# Side-chain edits to a nanobody against an Azospirillum nuclear transport factor 2 family protein

A surface that mixes charged and nonpolar side chains poses a chemical problem: a binder must cover the greasy patches without stranding the charges beside them. The target, a nuclear transport factor 2 family protein from Azospirillum, presents such a surface across several strands and adjoining loops. All structures and binding effects described here are computed, not measured.

Target sequence: MWEQEQLALQCCERMSRRFYWLLDRHETDQILGMVHEACTWMRAGAPHTGHEAMRRIMDGRPRDVLGRHLVCNAVAGMTGPDEIEVTFDLLYQAAPKPAEPGGPALPQPARLLSGLDRYRREGGAWTLVFKEVPPLF

Starting nanobody: QVQLVESGGGLVQAGGSLRLSCAASGITSSIIGGAWYRQDPGKQRALVARISHLGIIIYDDSVKGRFTISRDNAKNTVHLQMNSLKPEDTAVYYCNAFISGKIELYWGQGTQVTVSS

Predicted complex (target, then binder):
């Protein structure tokens, strides 16, 4: 009972971290493999629902930037027997890629955001069903 | 058949207060978390405040220190206490929330808040 819940919480926290590890590497197909086909990604108050909408967002990210999304302070909690909520801080820093390998990086100021991910278990697998990550400030 | 219903909007003078409430009708399941958005004419809705099921709260910078979001688990409601209201707070306010066991995000129909100078 308690052990099964703790494993599920850890799984969903890991999925929230893995999302951004993959996002920084432009691994859209692997991300969509953990995303429910009815998932809603709220961006600037607008819902984007489904794999096609999410692919469009992710594939639209610039490729001439080196960046990292650092998921910090992730805390998961059960919201129902097959439902988990993960809240986390997100630190994002990026710099334009240097013109030459090894050249200086001039990073932009880091952005701090506050994330909420919601997961649902169906058929023994957890999938992301909701994401919203507004700026903290 | 599930509907979120906002209440508590209206007309108030600048510096005044309003308390918005959001409740679900037509369900036996619990509301999960909750959030308030505002909509200005011709714009998309913008997040004003959110409270997660675990009690993590975020506010838009423009309302920090003036607005307070809270959840009443016994009544299955979400509230937005709006203090020190300004004319720029005038908008239609919407709540949204999840319902346990459902994937969809549910929205209310909106409540007008008008702040006169």
């Amino acid at each position: 009972m308690w052990e099964q819940e703790q494993l599920a919480l850890q799984c969903c926290e890991r999925m929230s971290r893995r999302f951004y590890w993959l996002l920084d590497r432009h691994e859209t197909d692997q991300i969509l493999g953990m995303v429910h086909e009815a998932c809603t990604w709220m961006r600037a108050g607008a819902p984007h629902t489904g794999h096609e909408a999410m692919r469009r967002i992710m594939d639209g990210r610039p490729r001439d930037v080196l960046g990292r999304h650092l998921v910090c302070n992730a805390v998961a909690g059960m919201t129902g027997p097959d439902e988990i909520e993960v809240t986390f801080d997100l630190l994002y820093q990026a710099a334009p890629k240097p013109a030459e390998p090894g050249g200086p990086a001039l990073p932009q100021p880091a952005r701090l955001l506050s994330g909420l991910d919601r997961y649902r278990r169906e058929g023994g697998a957890w999938t992301l069903v909701f994401k919203e990550v507004p700026p903290l400030f | 058949q599930v509907q979120l219903v906002e209440s508590g909007g209206g007309l108030v003078q600048a510096g005044g207060s309003l308390r918005l409430s959001c409740a679900a009708s037509g369900i036996t399941s619990s509301i999960i978390g909750g959030a308030w958005y505002r909509q200005d004419p011709g714009k998309q809705r913008a997040l004003v405040a959110r409270i997660s099921h675990l009690g993590i709260i975020i506010y838009d910078d423009s309302v920090k220190g003036r607005f307070t979001i809270s959840r009443d688990n016994a009544k299955n409601t979400v509230h937005l206490q709006m203090n020190s209201l300004k004319p720029e707070d005038t908008a239609v306010y919407y709540c949204n929330a999840f319902i346990s066991g459902k994937i969809e995000l549910y929205w209310g129909q909106g409540t007008q808040v008008t702040v006169s100078s």

Numbering is sequential along each chain, not by an antibody scheme. Each variant is made from, and compared with, the best design so far, called the reference. Edited residues always belong to the binder.

## Variant 1

When Leu54 to Met, Tyr59 to Ala, Phe98 to Met and Ile103 to Pro are introduced, predicted binding improves. In CDR3, Met98 keeps the phenylalanine's packing on target Arg118 and Phe130 and adds Val129, perhaps through its flexibility. Pro103 retains target His36, trading Arg120 and Val129 for Ala38. In CDR2, Met54 moves from target Gly77 to Val75 and loses a backbone hydrogen bond to Glu85, while position 59 makes no lasting contact. No edit can be credited individually; all four enter the reference.

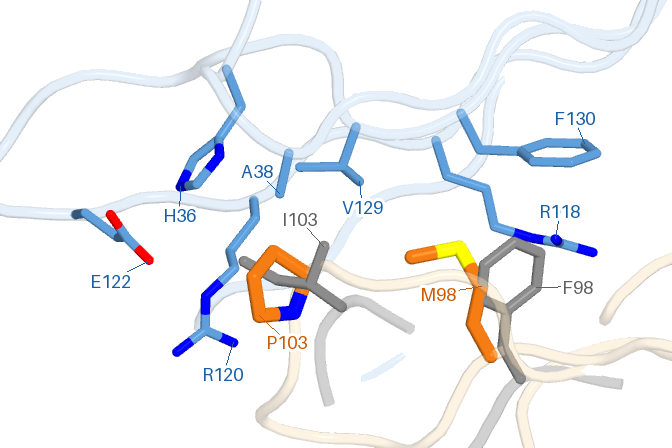
Ile103 to Pro and Phe98 to Met near target His36, Ala38, Arg118, Val129 and Phe130, with old side chains gray, new ones orange and target residues blue. Only one of the repeated predictions is pictured each time, with dashes for its possible hydrogen bonds; the text goes by what most predictions agree on, which may be fewer bonds.

## Variant 2

Gly33 to Ser, His53 to Tyr, Met54 to Ala and Leu105 to Gly are together expected to weaken binding greatly. No reliable binding mode emerges. In the reference, Leu105 rests against target Thr40, Met42 and Phe130, and Met54 against Val75, so truncating them plausibly removes useful nonpolar surface. The edits are discarded.

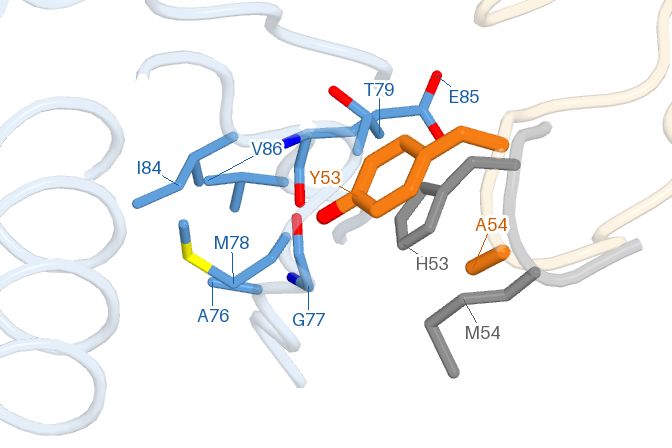
His53 to Tyr and Met54 to Ala, overlaid on the reference pose near target Gly77, Thr79 and Glu85.

## Variant 3

Versus the reference, a variant with His53 to Trp, Gly101 to Ala and Leu105 to Phe is predicted to bind far worse. Its placement is uncertain. His53 had lain against target Thr79 and Glu85, and the backbone of Gly101 had hydrogen-bonded to Glu83 and Arg120. Each edit enlarges a contacting residue, so crowding is possible.

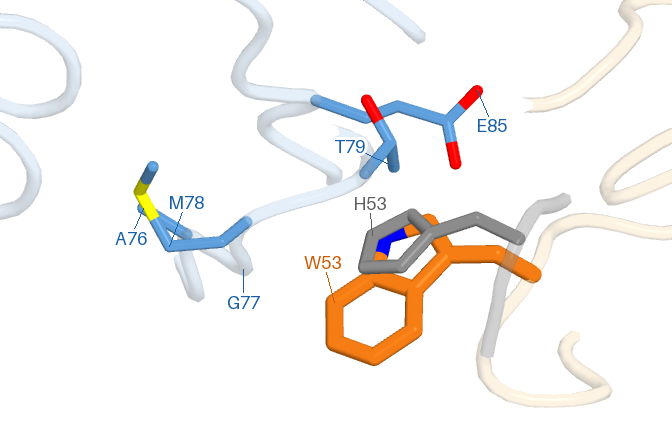
His53 to Trp near target Gly77, Thr79 and Glu85.

## Variant 4

With Gly33 to Ala, Gly34 to Val, Ser52 to Lys and Lys102 to Ser, modelled binding drops sharply. No dependable pose is found. The original residues only graze the target, the CDR1 glycines at Arg118, so lost contacts explain little. Positions 33, 34 and 52 may lack room for the added atoms.

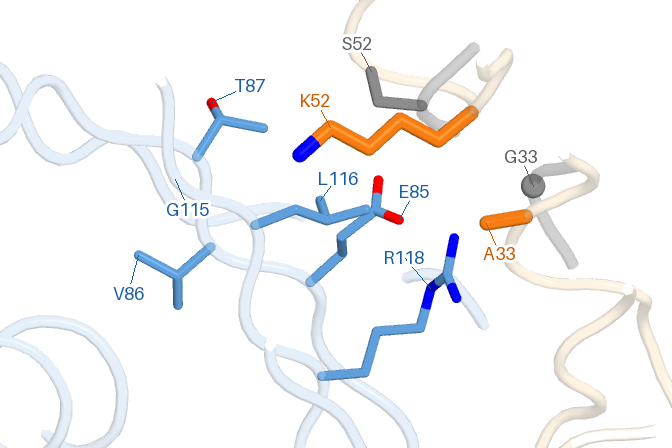
Ser52 to Lys and Gly33 to Ala, overlaid on the reference pose near target Glu85, Thr87, Leu116 and Arg118.

## Variant 5

When Ile56 to Ser, Asn96 to Phe, Ser100 to Arg and Gly101 to Lys are introduced, predicted binding declines steeply. The complex is left unresolved. The edits remove the isoleucine covering target Thr87 and replace two small residues that hydrogen-bond to target Glu83. Positive charges might seem suited to that glutamate, but target Arg120 also lies close by.

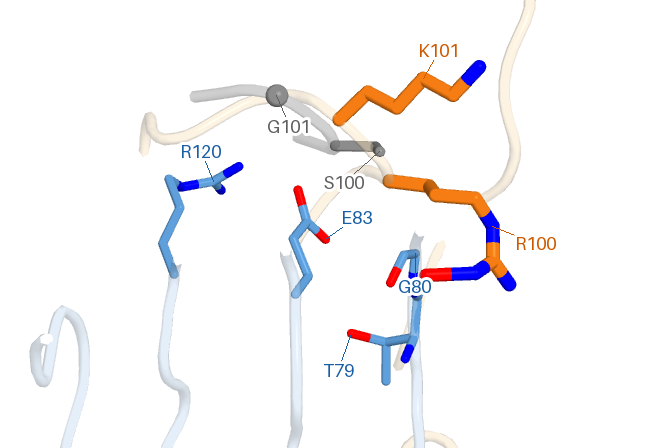
Ser100 to Arg and Gly101 to Lys near target Thr79, Glu83 and Arg120.

## Variant 6

Met54 to Leu is expected to leave binding essentially unchanged. Leucine gives up target Val75 but recovers Gly77 and the backbone hydrogen bond to Glu85. The two nonpolar side chains appear to offer comparable arrangements, and the reference keeps Met54.

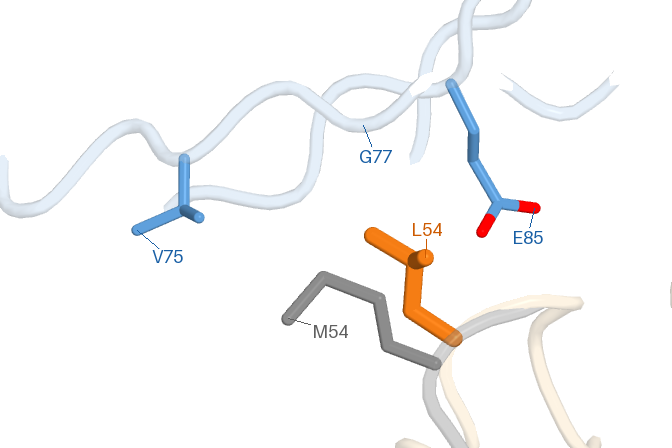
Met54 to Leu near target Val75, Gly77 and Glu85.

## Variant 7

Versus the reference, Gly101 to Lys gives far weaker predicted binding. This edit alone abolishes a trustworthy pose and could account for variant 5. Glycine contacts target Glu83 and Arg120 through its backbone, and may allow a close approach or loop conformation that lysine cannot.

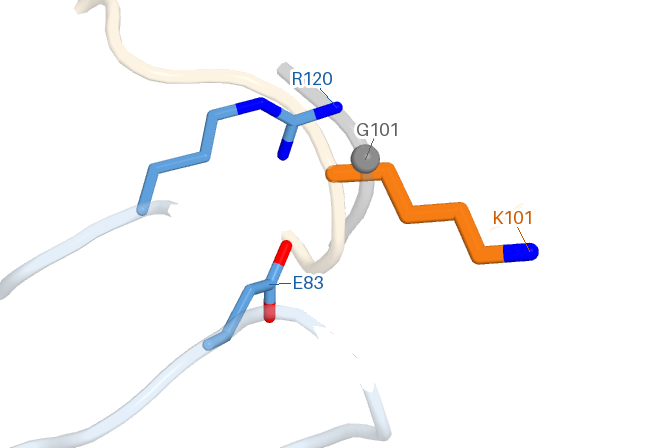
Gly101 to Lys near target Glu83 and Arg120.

## Variant 8

With Arg50 to Thr, Ser52 to Asn, Ile56 to Gly and Lys102 to Tyr, modelled binding falls heavily. The nanobody has no well-defined placement. Arg50 had formed a salt bridge with target Glu132, hydrogen-bonded to the backbone of Ser114 and Glu132, and lain against Leu116 and Pro134. Short, neutral threonine is unlikely to replace this, although the other edits may contribute.

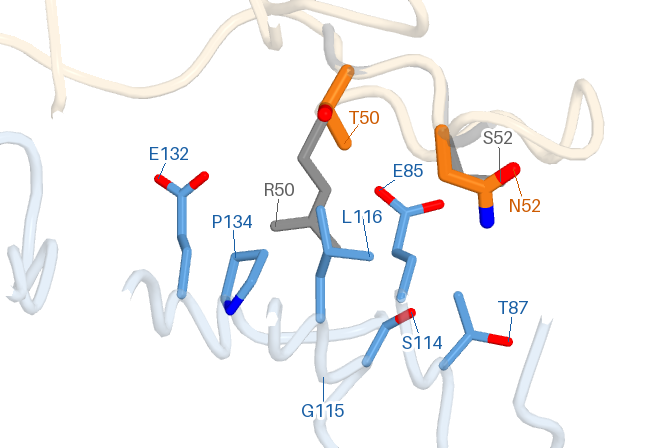
Arg50 to Thr and Ser52 to Asn, overlaid on the reference pose near target Glu85, Leu116 and Glu132.

## Variant 9

When Gly34 to Tyr, Ile56 to Lys and Met98 to Thr are introduced, predicted binding declines markedly. No convincing complex forms. Threonine may be too short to match methionine's reach across target Arg118, Val129 and Phe130. Alternatively, tyrosine may crowd Arg118, or lysine may cover Thr87 poorly.

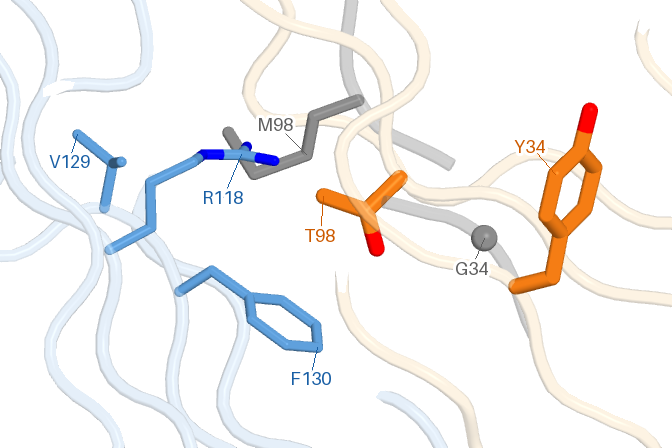
Met98 to Thr and Gly34 to Tyr near target Arg118, Val129 and Phe130.

## Variant 10

Ile32 to Leu, Gly34 to Ser, Ser100 to Leu and Gly101 to Ser are together expected to weaken binding severely. The pose is again uncertain. Ile32 had touched target Thr79 and Arg118, and Leu100 lacks serine's hydroxyl for bonding to Glu83. Replacing Gly101 is also suspect, given variant 7.

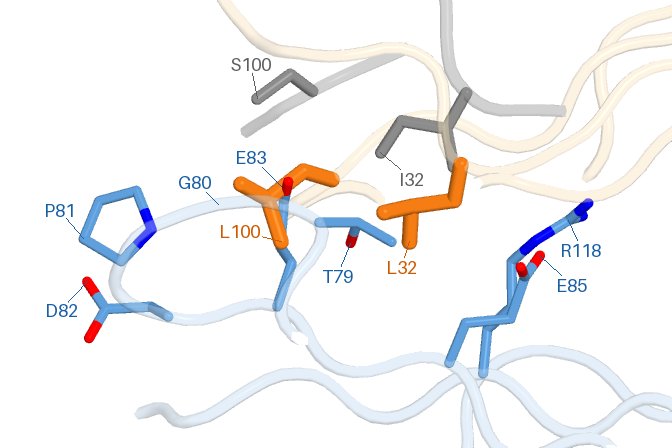
Ile32 to Leu and Ser100 to Leu, overlaid on the reference pose near target Thr79, Glu83 and Arg118.

## Variant 11

Versus the reference, a variant with Ile31 to Ser, His53 to Leu and Met54 to Leu is predicted to bind better. Leu53 keeps target Thr79 and the backbone hydrogen bond to Glu85, and now reaches Arg118, possibly along its aliphatic stem. Leu54 leaves Val75 for Gly77, Thr79 and Glu85, and binder Ser52 gains a hydrogen bond to Glu85. Position 31 makes no stable contact and Met54 to Leu was neutral alone, so Leu53 is the likeliest contributor, though it is not isolated. All three edits are carried forward.

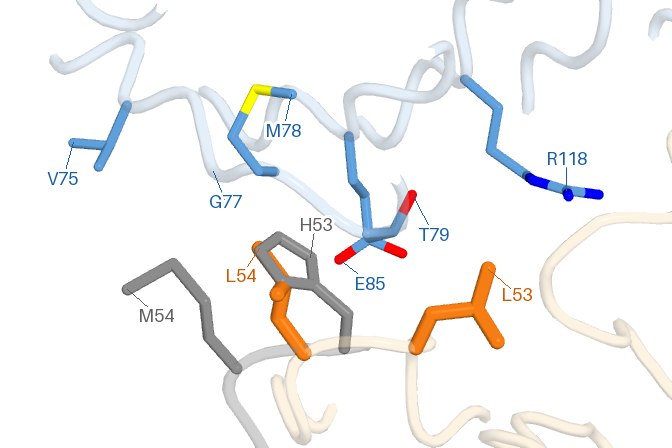
His53 to Leu and Met54 to Leu near target Gly77, Thr79, Glu85 and Arg118.

## Variant 12

With Gly101 to Trp, modelled binding drops sharply. The backbone hydrogen bond to target Glu83 survives, so the contacts do not explain the loss. As with lysine, a bulky side chain may strain the loop. Gly101 stays.

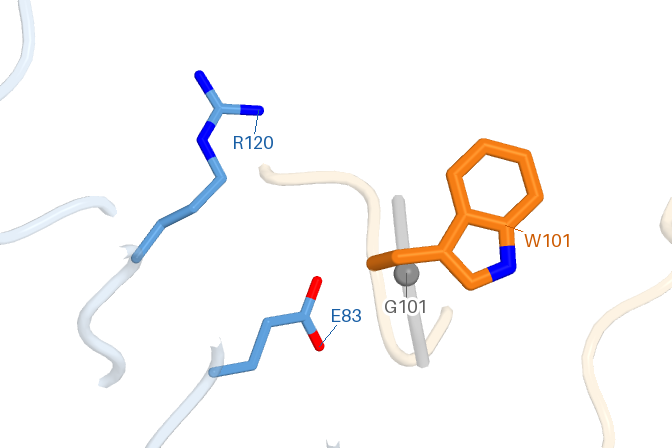
Gly101 to Trp near target Glu83 and Arg120.

## Variant 13

When Pro103 to Ile is introduced, predicted binding improves. Proline in the current reference touches target Arg120 and Val129; isoleucine keeps both and adds His36 and Ala38. Its branched hydrocarbon seems to fill this patch more completely, suggesting that variant 1 gained despite its proline. The restored Ile103 joins the reference.

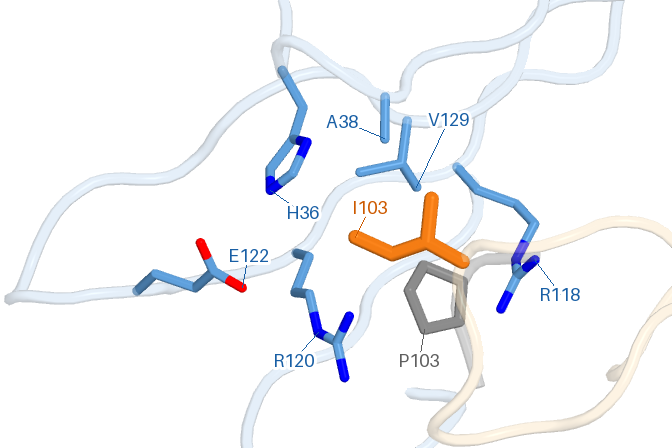
Pro103 to Ile near target His36, Ala38, Arg120 and Val129.

## Variant 14

Arg50 to Lys, Ser52 to Ala, Leu53 to Ile and Ile103 to Asn are together expected to weaken binding greatly. Lys50 keeps the salt bridge to target Glu132 but loses Phe130, Ala52 loses the hydrogen bond to Glu85, and Ile53 no longer reaches Arg118. Asn103 exchanges its packing for a hydrogen bond to target Arg120. New hydrogen bonds elsewhere apparently fail to offset these losses.

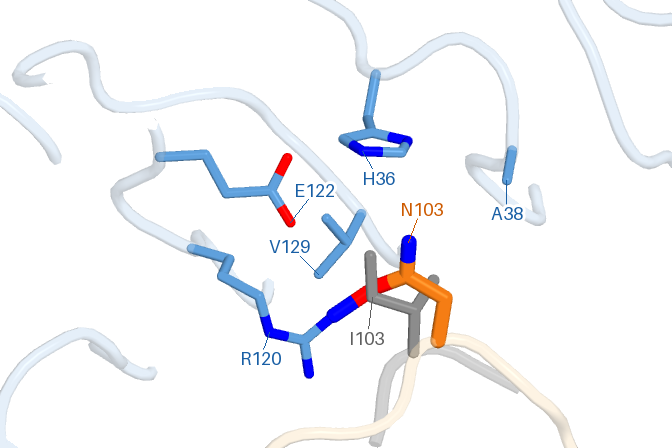
Ile103 to Asn near target His36, Ala38, Arg120 and Val129.

## Variant 15

Versus the reference, Ile103 to Glu gives weaker predicted binding. Glutamate forms a salt bridge with target Arg120 and still touches Val129, but loses His36 and Ala38. Nonpolar coverage appears to be worth more here than charge pairing, and Ile103 is retained.

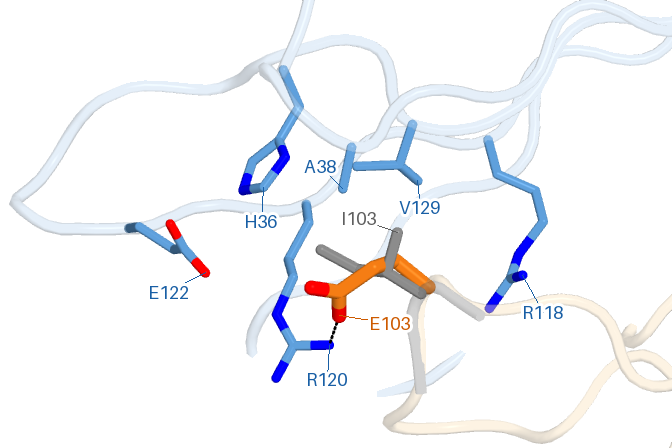
Ile103 to Glu near target His36, Ala38, Arg120 and Val129.

## What the predictions favor

Variant 13 is the best design overall, with a confidently modelled interface and far better predicted binding than the start. Its net edits are Ile31 to Ser, His53 to Leu, Tyr59 to Ala and Phe98 to Met.

Final nanobody: QVQLVESGGGLVQAGGSLRLSCAASGITSSSIGGAWYRQDPGKQRALVARISLLGIIIADDSVKGRFTISRDNAKNTVHLQMNSLKPEDTAVYYCNAMISGKIELYWGQGTQVTVSS

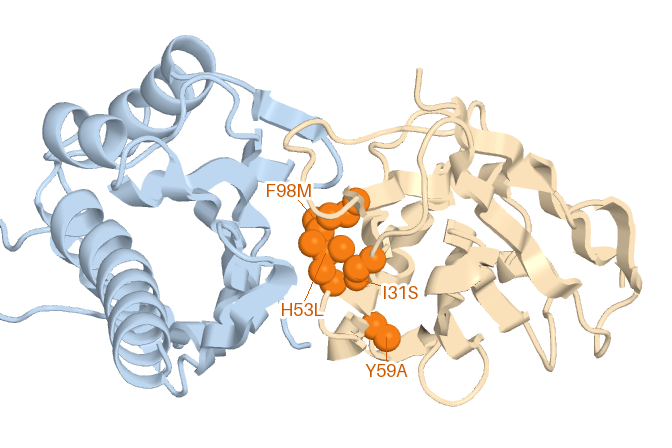
The final complex, with the target pale blue, the binder pale orange and side chains that differ from the start as orange spheres.

The single edits give the firmest guidance. The predictions favor glycine at binder position 101, whose backbone meets target Glu83 and Arg120, and isoleucine at 103, spanning target His36, Ala38, Arg120 and Val129. Position 54 accepts leucine or methionine.

Combined edits suggest keeping Arg50 paired with target Glu132, Ser52 bonded to Glu85, and medium-sized nonpolar residues elsewhere: Leu53 on target Thr79 and Arg118, Ile56 on Thr87, Met98 on Arg118 and Phe130, and Leu105 on Thr40 and Phe130. Framework Tyr37, Leu47 and Trp107, never edited, cover target Met42 and Pro134.

The predictions disfavor bulk at position 101, trading the packing at 103 for polar contacts and, less certainly, enlarging binder Gly33 or Gly34.